# Changing a nanobody against an IS110-like transposase domain

The target is the Transposase IS110-like N-terminal domain-containing protein from Actinomycetes.

Target sequence: MRLPLGIDVACRASHRATCTDATGEIHFSGRRFTTIPTDLERLWGSLPTTDAVVVIMEPTRNAWVPLAAWFQCHGAKVVLAPPEQSADLRDYYSKHAKNDRLDSRVLARLPLLHPERLRELSD

Starting nanobody, numbered sequentially along the chain: QVQLQESGGGLVQAGGSLRLSCAASGSISGINRMGWYRQAPGKQREFVAISYNEIRLYAGSVKGRFTISRDNAKNTVYLQMNSLEPEDTAVYYCNVYQGDDQYWGQGTQVTVSA

Predicted starting complex, target first:
């Protein structure tokens, strides 16, 4: 059973993380962090478990790349929700959310709700 | 302002190998990410591999078959494609980031016959 960690990657601001259980129930939501090592270690250490973490993010621009590498180095499975393959999801969830992009809560739930839209990074 | 030239595509039988190259020219200062995407007929473009500074990332679908490498002196990225399968048939596009600006090559066709 994998622990979902949805990450809303920001360009010039703090990223946001949401962690759910396997049924989609929130452990924490919208937690802020940056790409500095102490922030990443703090986030990682706050997870209920690290044995089977799956990290979900949209691969927009550059900022996701060092995050993906960091989480892979720590044993997480990293999966991507490509914007081109998720355009209809953004349309659907924007009707039920306050903005037009996938936030960390939606991302954390994608493995449960729309696993076919995800693309794994190689271990 | 950045121009990209791909080469190395072609027709190959399943199990074969190809090496793609993409050379960046023009205003190339500050390029820190070079990579490859591909688009098969009737499908959306998909991520294949990225070289970002010392980081190398790959799509799961190319597990251990493809290797990205980079010659920084020539601002050229390579994609070594081994054990090719018919499902690898696509137009392969070079993609480069200079800060947040991205640039795309014209694409090079790779066709893998059964």
């Amino acid at each position: 059973m994998r622990l979902p960690l949805g990450i809303d990657v920001a360009c010039r601001a703090s990223h946001r993380a949401t962690c759910t259980d396997a049924t989609g129930e929130i452990h924490f939501s919208g937690r802020r962090f940056t790409t500095i090592p102490t922030d990443l270690e703090r986030l990682w250490g706050s997870l209920p478990t690290t044995d089977a973490v799956v990290v979900i993010m949209e691969p927009t621009r550059n900022a996701w790349v060092p995050l993906a590498a960091w989480f892979q180095c720590h044993g997480a499975k990293v999966v991507l929700a490509p914007p081109e393959q998720s355009a209809d999801l953004r349309d659907y969830y924007s009707k039920h959310a306050k903005n037009d992009r996938l936030d960390s809560r939606v991302l954390a739930r994608l493995p449960l709700l729309h696993p076919e839209r995800l693309r794994e990074l190689s271990d | 302002q950045v121009q990209l030239q791909e080469s190395g595509g072609g027709l190959v039988q399943a199990g074969g190998s190809l090496r793609l190259s993409c050379a960046a020219s023009g205003s190339i200062s500050g390029i820190n990410r070079m990579g490859w995407y591909r688009q098969a007929p009737g499908k959306q473009r998909e991520f294949v591999a990225i070289s970002y500074n010392e980081i190398r990332l790959y799509a799961g679908s190319v597990k251990g078959r493809f290797t990205i490498s980079r010659d920084n002196a020539k601002n050229t990225v390579y994609l070594q494609m081994n054990s090719l399968e018919p499902e690898d048939t696509a137009v392969y596009y070079c993609n480069v980031y200079q800060g947040d600006d991205q640039y795309w090559g014209q694409g090079t066709q790779v066709t893998v016959s059964a």

All structures and binding effects here are computed estimates that only experiments could confirm.

## Tyr52→Ser

Binder Tyr52, in CDR2, rests against target Asn62 and Val65. Introduced into the binder, Tyr52→Ser gives a lower predicted affinity than the parent, meaning the best design so far. The candidate cannot be placed reliably on the target. In this parent, the ring may supply steadying surface that serine lacks.

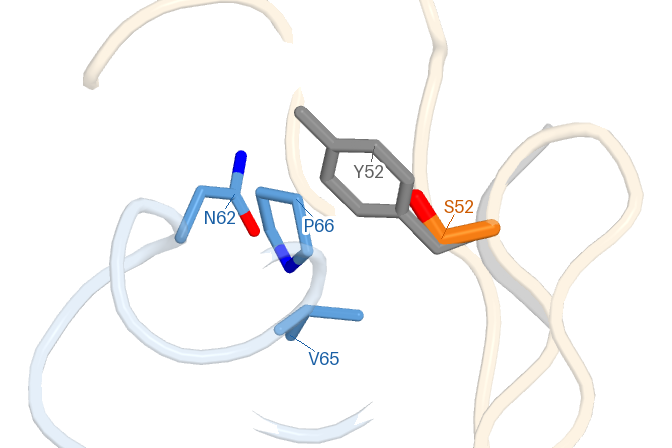
Tyr52→Ser on the parent's pose near target Asn62, Val65 and Pro66, with the old side chain gray, the new one orange and target residues blue. These views use one predicted model apiece and draw its polar contacts as dashes; the description keeps to bonds found in a majority of the models.

## Leu57→Ser

Binder Leu57, also in CDR2, lies against Trp64 and Val65 of a target helix. The Leu57→Ser candidate behaves as a weaker binder in the prediction. Its position is uncertain, but a small hydroxyl side chain is probably a poor cover for this hydrophobic patch.

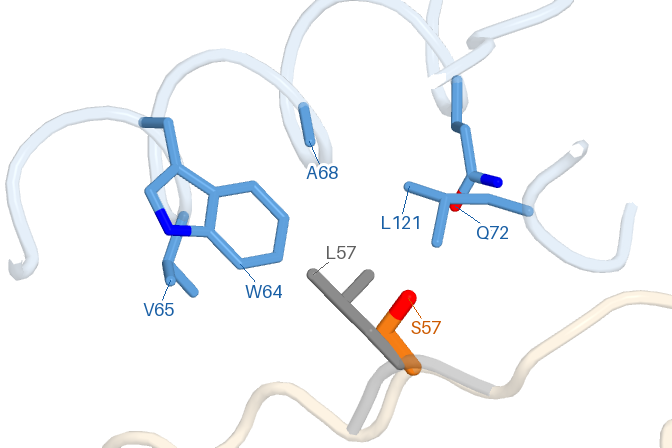
Leu57→Ser on the parent's pose near target Trp64 and Val65.

## Arg33→Glu

In CDR1, binder Arg33 hydrogen-bonds to the target's Arg61 backbone and Asn62, and touches its Val65. With Arg33→Glu, the modelled association seems to deteriorate. No dependable pose emerges. A carboxylate may be hard to accommodate so near a backbone carbonyl and a nonpolar side chain.

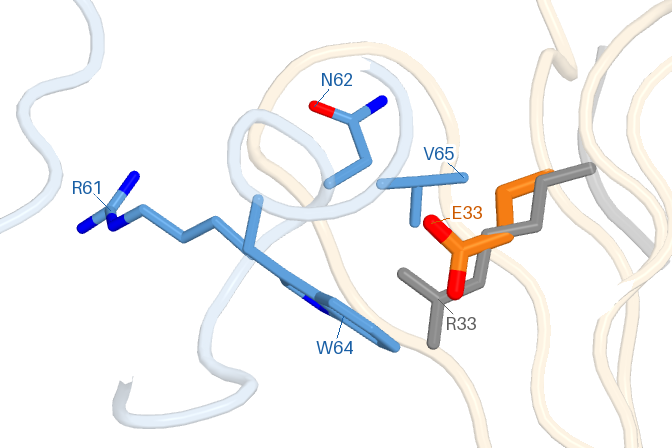
Arg33→Glu near target Arg61, Asn62, Trp64 and Val65.

## Arg33→Gln and Leu57→Val

This candidate changes both the binder arginine beside target Arg61 and Asn62 and the binder leucine on target Trp64 and Val65. As I read the prediction, the pair is a loss for binding. The pose is again unresolved. Valine may reach the helix less well, or glutamine may fit poorly, and we cannot separate the two.

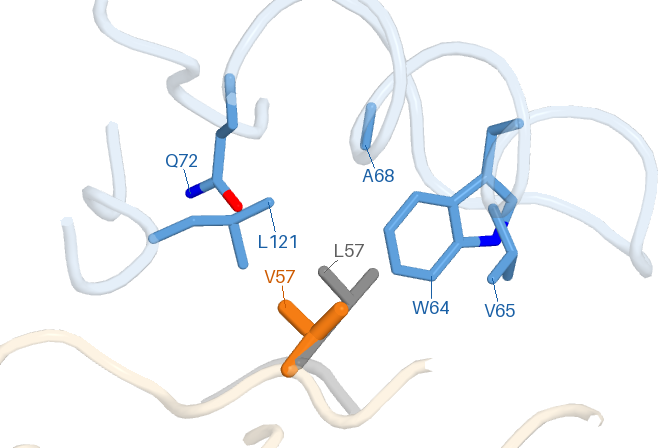
Leu57→Val on the parent's pose near target Trp64 and Val65.

## Tyr58→Ile

Binder Tyr58, in CDR2, makes a backbone-to-backbone hydrogen bond with target Ser122. Relative to the parent, Tyr58→Ile is predicted to bind better, and it is carried forward. Isoleucine keeps the bond and also nestles against that serine. A fully nonpolar side chain may suit the spot better than a phenol.

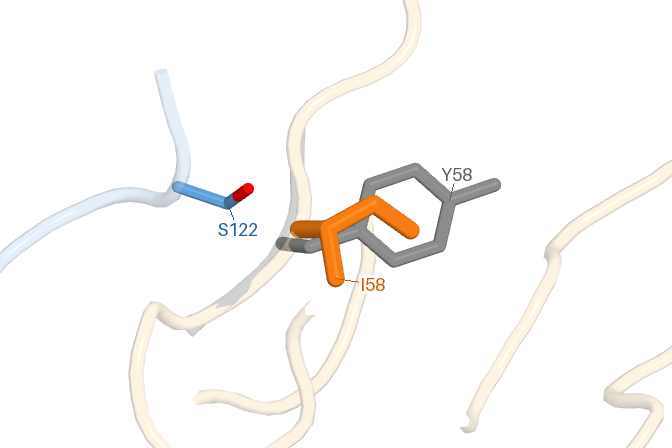
Tyr58→Ile beside target Ser122.

## Tyr97→Ser

Binder Tyr97, in CDR3, leans on the target loop at Arg61 and Asn62. Consider Tyr97→Ser, which greatly worsens predicted binding. The candidate has no well-defined pose. An aromatic ring offers a broad face to arginine and amide side chains, and serine probably cannot replace it.

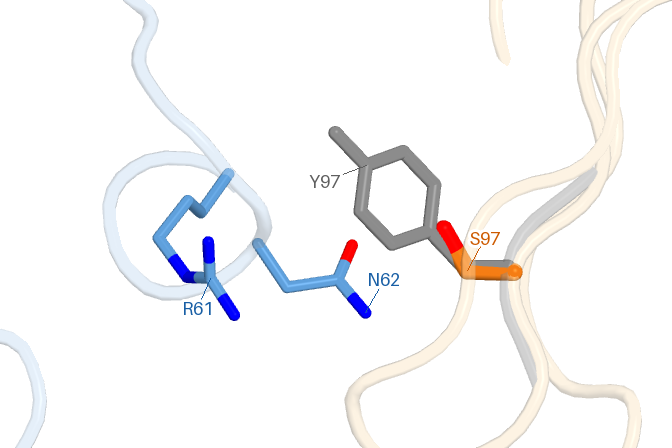
Tyr97→Ser on the parent's pose near target Arg61 and Asn62.

## Asp100→Tyr

Binder Asp100, in CDR3, only grazes target Arg61. Introduced into the binder, Asp100→Tyr gives a severely reduced computed affinity. No reliable placement is found. So light a contact hardly explains the drop, though losing a negative charge near arginine, or adding bulk, could contribute.

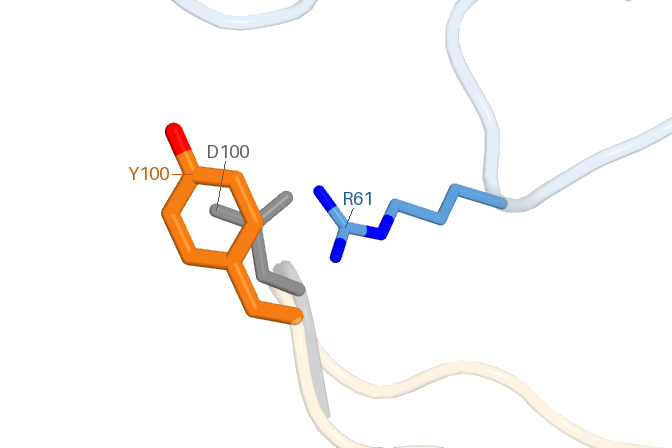
Asp100→Tyr beside target Arg61.

## Ile58→Phe

Binder Ile58 touches target Ser122 and shares a backbone hydrogen bond with it. The Ile58→Phe candidate is modelled as about equivalent to the parent, which stays. The bond survives, while the snug contact with the serine goes, as does one between binder Leu57 and target Leu121. Neither lost contact appears essential.

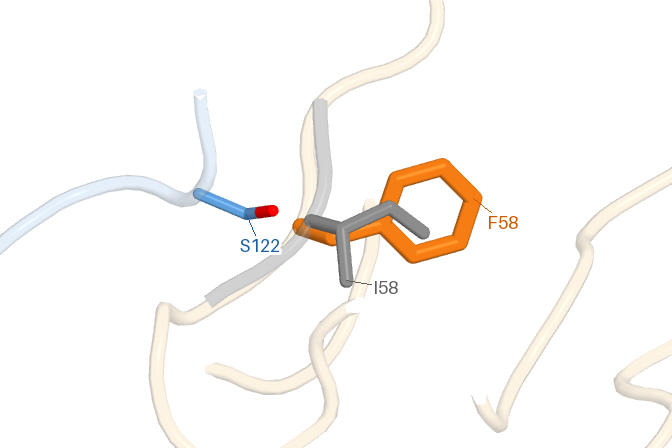
Ile58→Phe beside target Ser122.

## Asn32→Asp and Gln102→Glu

Binder Asn32, in CDR1, brushes target Asn62, while binder Gln102, in CDR3, has no lasting contact. With Asn32→Asp and Gln102→Glu, the predicted association seems to improve, and both are carried forward. Neither residue gains a contact, but binder Asp100 now forms a salt bridge with target Arg61. Added negative charge may suit this basic loop, although neither change can be credited alone.

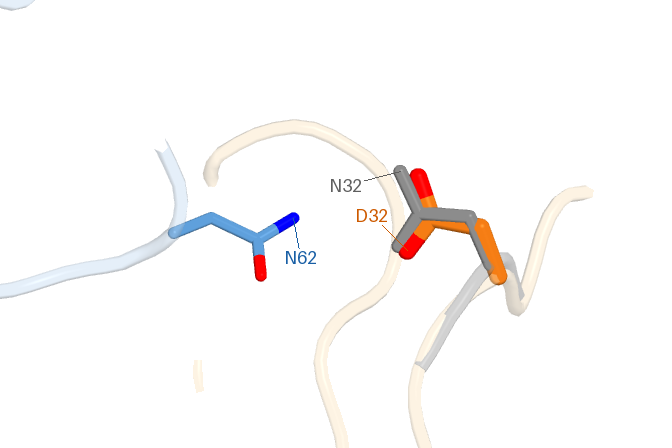
Asn32→Asp beside target Asn62.

## Arg33→Gly

Binder Arg33 still hydrogen-bonds to the target's Arg61 backbone and Asn62. The way I see it, Arg33→Gly is a predicted gain for binding, and it joins the parent.

Glycine makes no persistent contact, but the interface adjusts around it. In the binder framework, Tyr37 gains a hydrogen bond to the target Pro59 backbone, and Phe47 meets target Trp64. Binder Ile50 leaves that tryptophan, and salt bridges from binder Lys63 to target Asp123 and from binder Asp100 to target Arg61 disappear. Removing the side chain may let the framework settle closer, something the long glutamate and glutamine tried in an earlier parent would not offer.

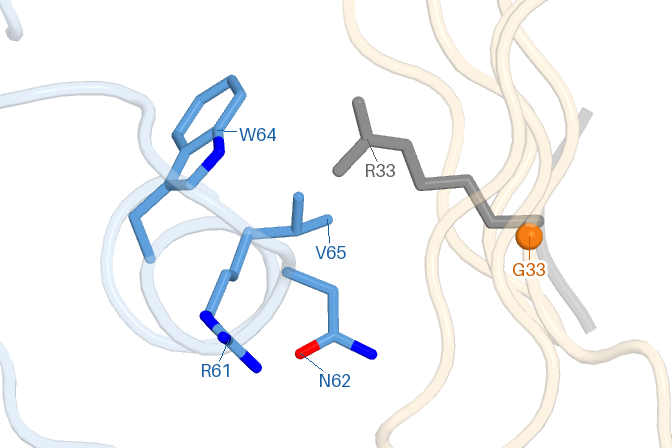
Arg33→Gly near target Arg61, Asn62, Trp64 and Val65.

## Ile55→Met

Binder Ile55, in CDR2, covers Val65, Pro66 and Ala69 on the target helix. Relative to the parent, Ile55→Met is expected to bind far worse. Methionine keeps the proline and alanine contacts but loses the valine. Shape probably matters here, since a flexible, unbranched chain fills space differently from isoleucine.

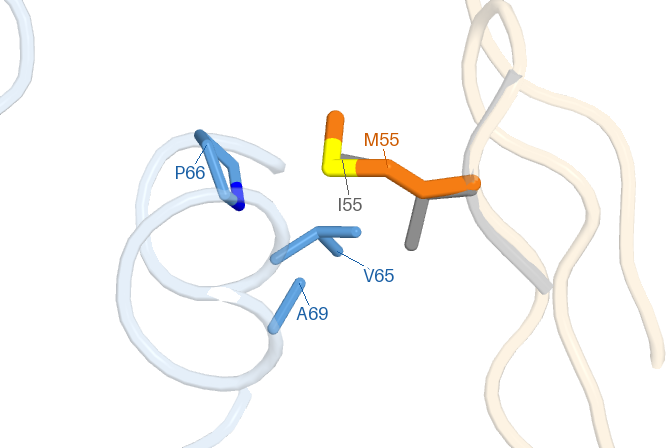
Ile55→Met near target Val65, Pro66 and Ala69.

## Ala59→Pro

Binder Ala59, in CDR2, lightly touches target Glu120, Leu121 and Ser122. Consider Ala59→Pro, which sharply worsens computed binding. The pose becomes uncertain. Proline restricts the backbone and may distort the neighbouring binder residues 58 and 60, whose main chains hydrogen-bond to target Ser122 and Glu120.

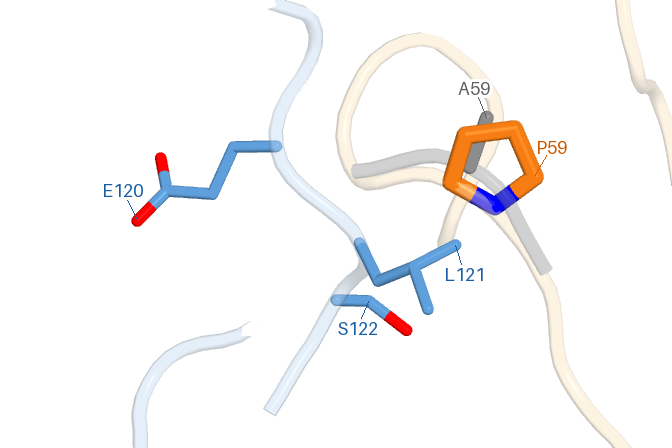
Ala59→Pro near target Glu120, Leu121 and Ser122.

## Ile55→Val

We return to binder Ile55, seated on target Val65, Pro66 and Ala69. Introduced into the binder, Ile55→Val lowers the predicted affinity.

The pose shifts, putting the new valine against target Ala69 and Cys73. The binder's Arg56 backbone hydrogen-bonds to target Gln72, and its Leu57 meets target Ala68 and Gln72. Meanwhile binder Tyr37 loses its hydrogen bond to target Pro59, binder Gln44 leaves target Gln85, and binder Glu46 loses its salt bridge with target Arg119. Branching alone seems insufficient, and isoleucine's extra carbon may help hold the binder in register.

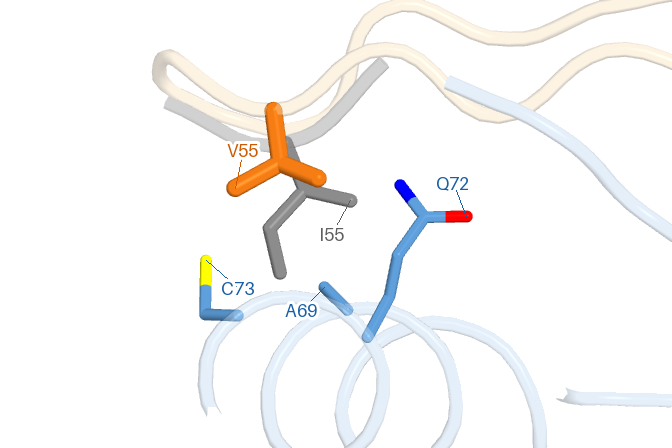
Ile55→Val with the parent overlaid, near target Ala69, Gln72 and Cys73.

## Tyr52→Ser and Ile58→Phe

Binder Tyr52 now spans target Asn62, Val65 and Pro66, and binder Ile58 retains its backbone bond to target Ser122. The candidate with Tyr52→Ser and Ile58→Phe behaves much like the parent in the prediction, and is not adopted. Ser52 touches only target Val65, and Phe58 preserves the bond. Because serine was unfavorable earlier, the need for the ring probably depends on the rest of the binder.

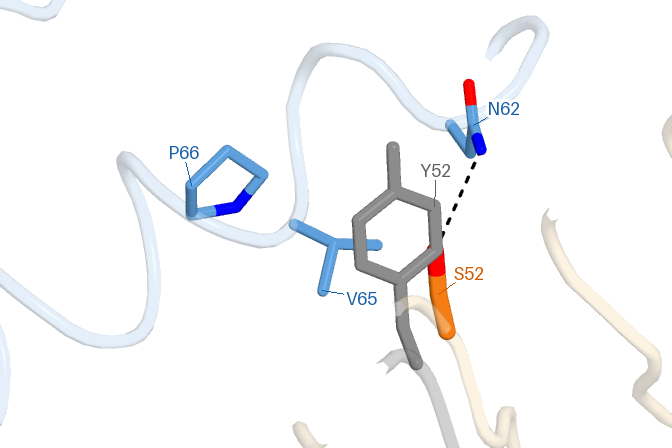
Tyr52→Ser near target Asn62, Val65 and Pro66.

## Ile58→Leu and Tyr97→Trp

Binder Ile58 bonds to the target Ser122 backbone. Binder Tyr97 lies along target Arg61 and Asn62 and now hydrogen-bonds to that arginine's backbone. With Ile58→Leu and Tyr97→Trp, the modelled association seems to hold, and the parent stays. Leucine keeps the backbone bond, while tryptophan keeps the surface contacts without the hydrogen bond. This suggests that the aromatic face matters more than the hydroxyl.

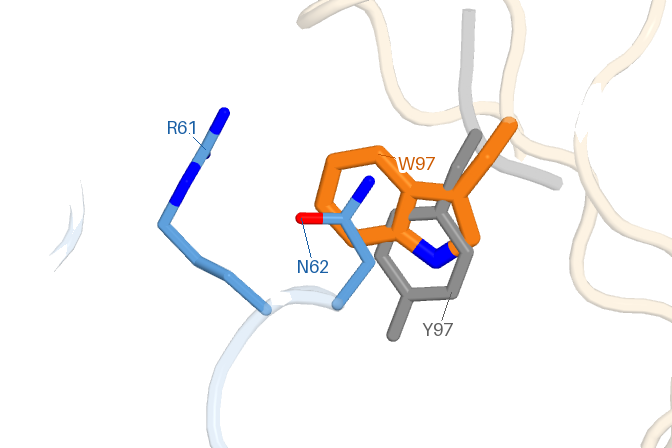
Tyr97→Trp near target Arg61 and Asn62.

## Tyr97→Ile and Glu102→Tyr

Binder Tyr97 engages target Arg61 and Asn62, while binder Glu102 just skims the same arginine. To my reading, Tyr97→Ile with Glu102→Tyr is a large predicted loss for binding. No trustworthy pose results. Losing the ring would fit the serine result at position 97, but the loss of an acid at 102 could also be responsible.

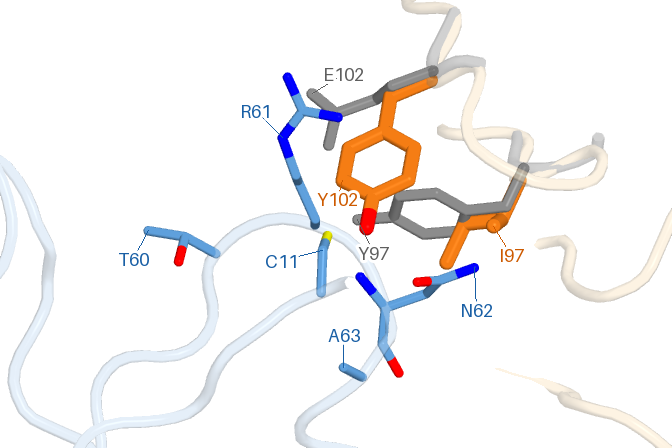
Tyr97→Ile and Glu102→Tyr on the parent's pose near target Thr60, Arg61 and Asn62.

## Tyr52→His

Binder Tyr52 contacts target Asn62, Val65 and Pro66. Relative to the parent, Tyr52→His is predicted to bind about the same, and tyrosine stays. Histidine keeps the asparagine and valine contacts and gives up the proline, which therefore seems dispensable for this position.

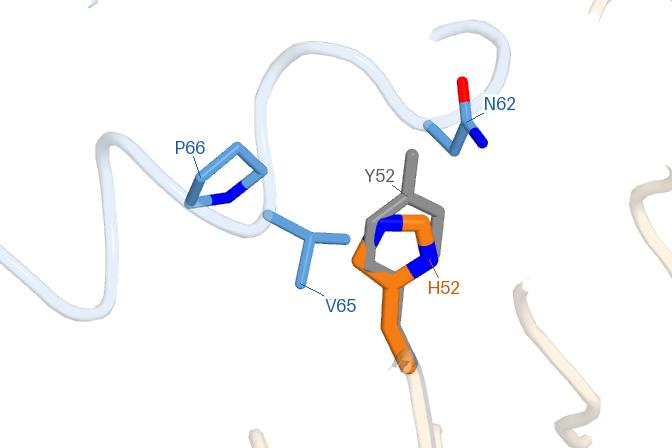
Tyr52→His near target Asn62, Val65 and Pro66.

## The resulting design

The best design overall carries Asn32→Asp, Arg33→Gly, Tyr58→Ile and Gln102→Glu. It is predicted to bind far better than the starting nanobody, with a confidently modelled interface.

Final sequence: QVQLQESGGGLVQAGGSLRLSCAASGSISGIDGMGWYRQAPGKQREFVAISYNEIRLIAGSVKGRFTISRDNAKNTVYLQMNSLEPEDTAVYYCNVYQGDDEYWGQGTQVTVSA

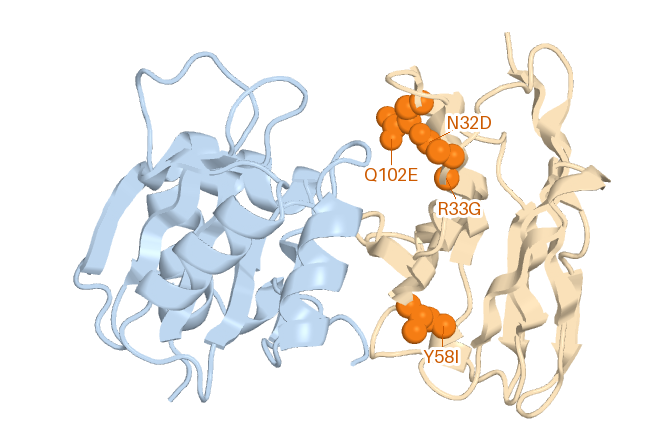
The final complex, with the target pale blue, the binder pale orange and side chains that differ from the start as orange spheres.

## What this target wants from a binder

The predictions favor hydrophobic cover for the target helix from Trp64 to Ala69, supplied by binder Phe47, Ile50, Ile55 and Leu57. Position 55 prefers isoleucine to both methionine and valine, and position 57 fares poorly with serine. Binder Tyr52 also meets this helix but appears more tolerant in the later parent.

Around target Arg61 and Asn62, they favor an aromatic residue at binder position 97, glycine at 33, and acids at 100 and, as a pair, 32 and 102. In the final model, binder Asp100 forms a salt bridge with target Arg12, and its backbone hydrogen-bonds to target Arg61.

Along target Glu120 to Ser122, they favor intact backbone pairing through binder residues 58 and 60, with some freedom among nonpolar side chains at 58. The framework adds support, with binder Tyr37 bonding to target Pro59, binder Gln44 touching target Glu84 and Gln85, and binder Glu46 pairing with target Arg119, though none of these was varied.

The predictions argue most strongly against methionine at binder position 55, proline at 59, tyrosine at 100 and removing the ring at 97.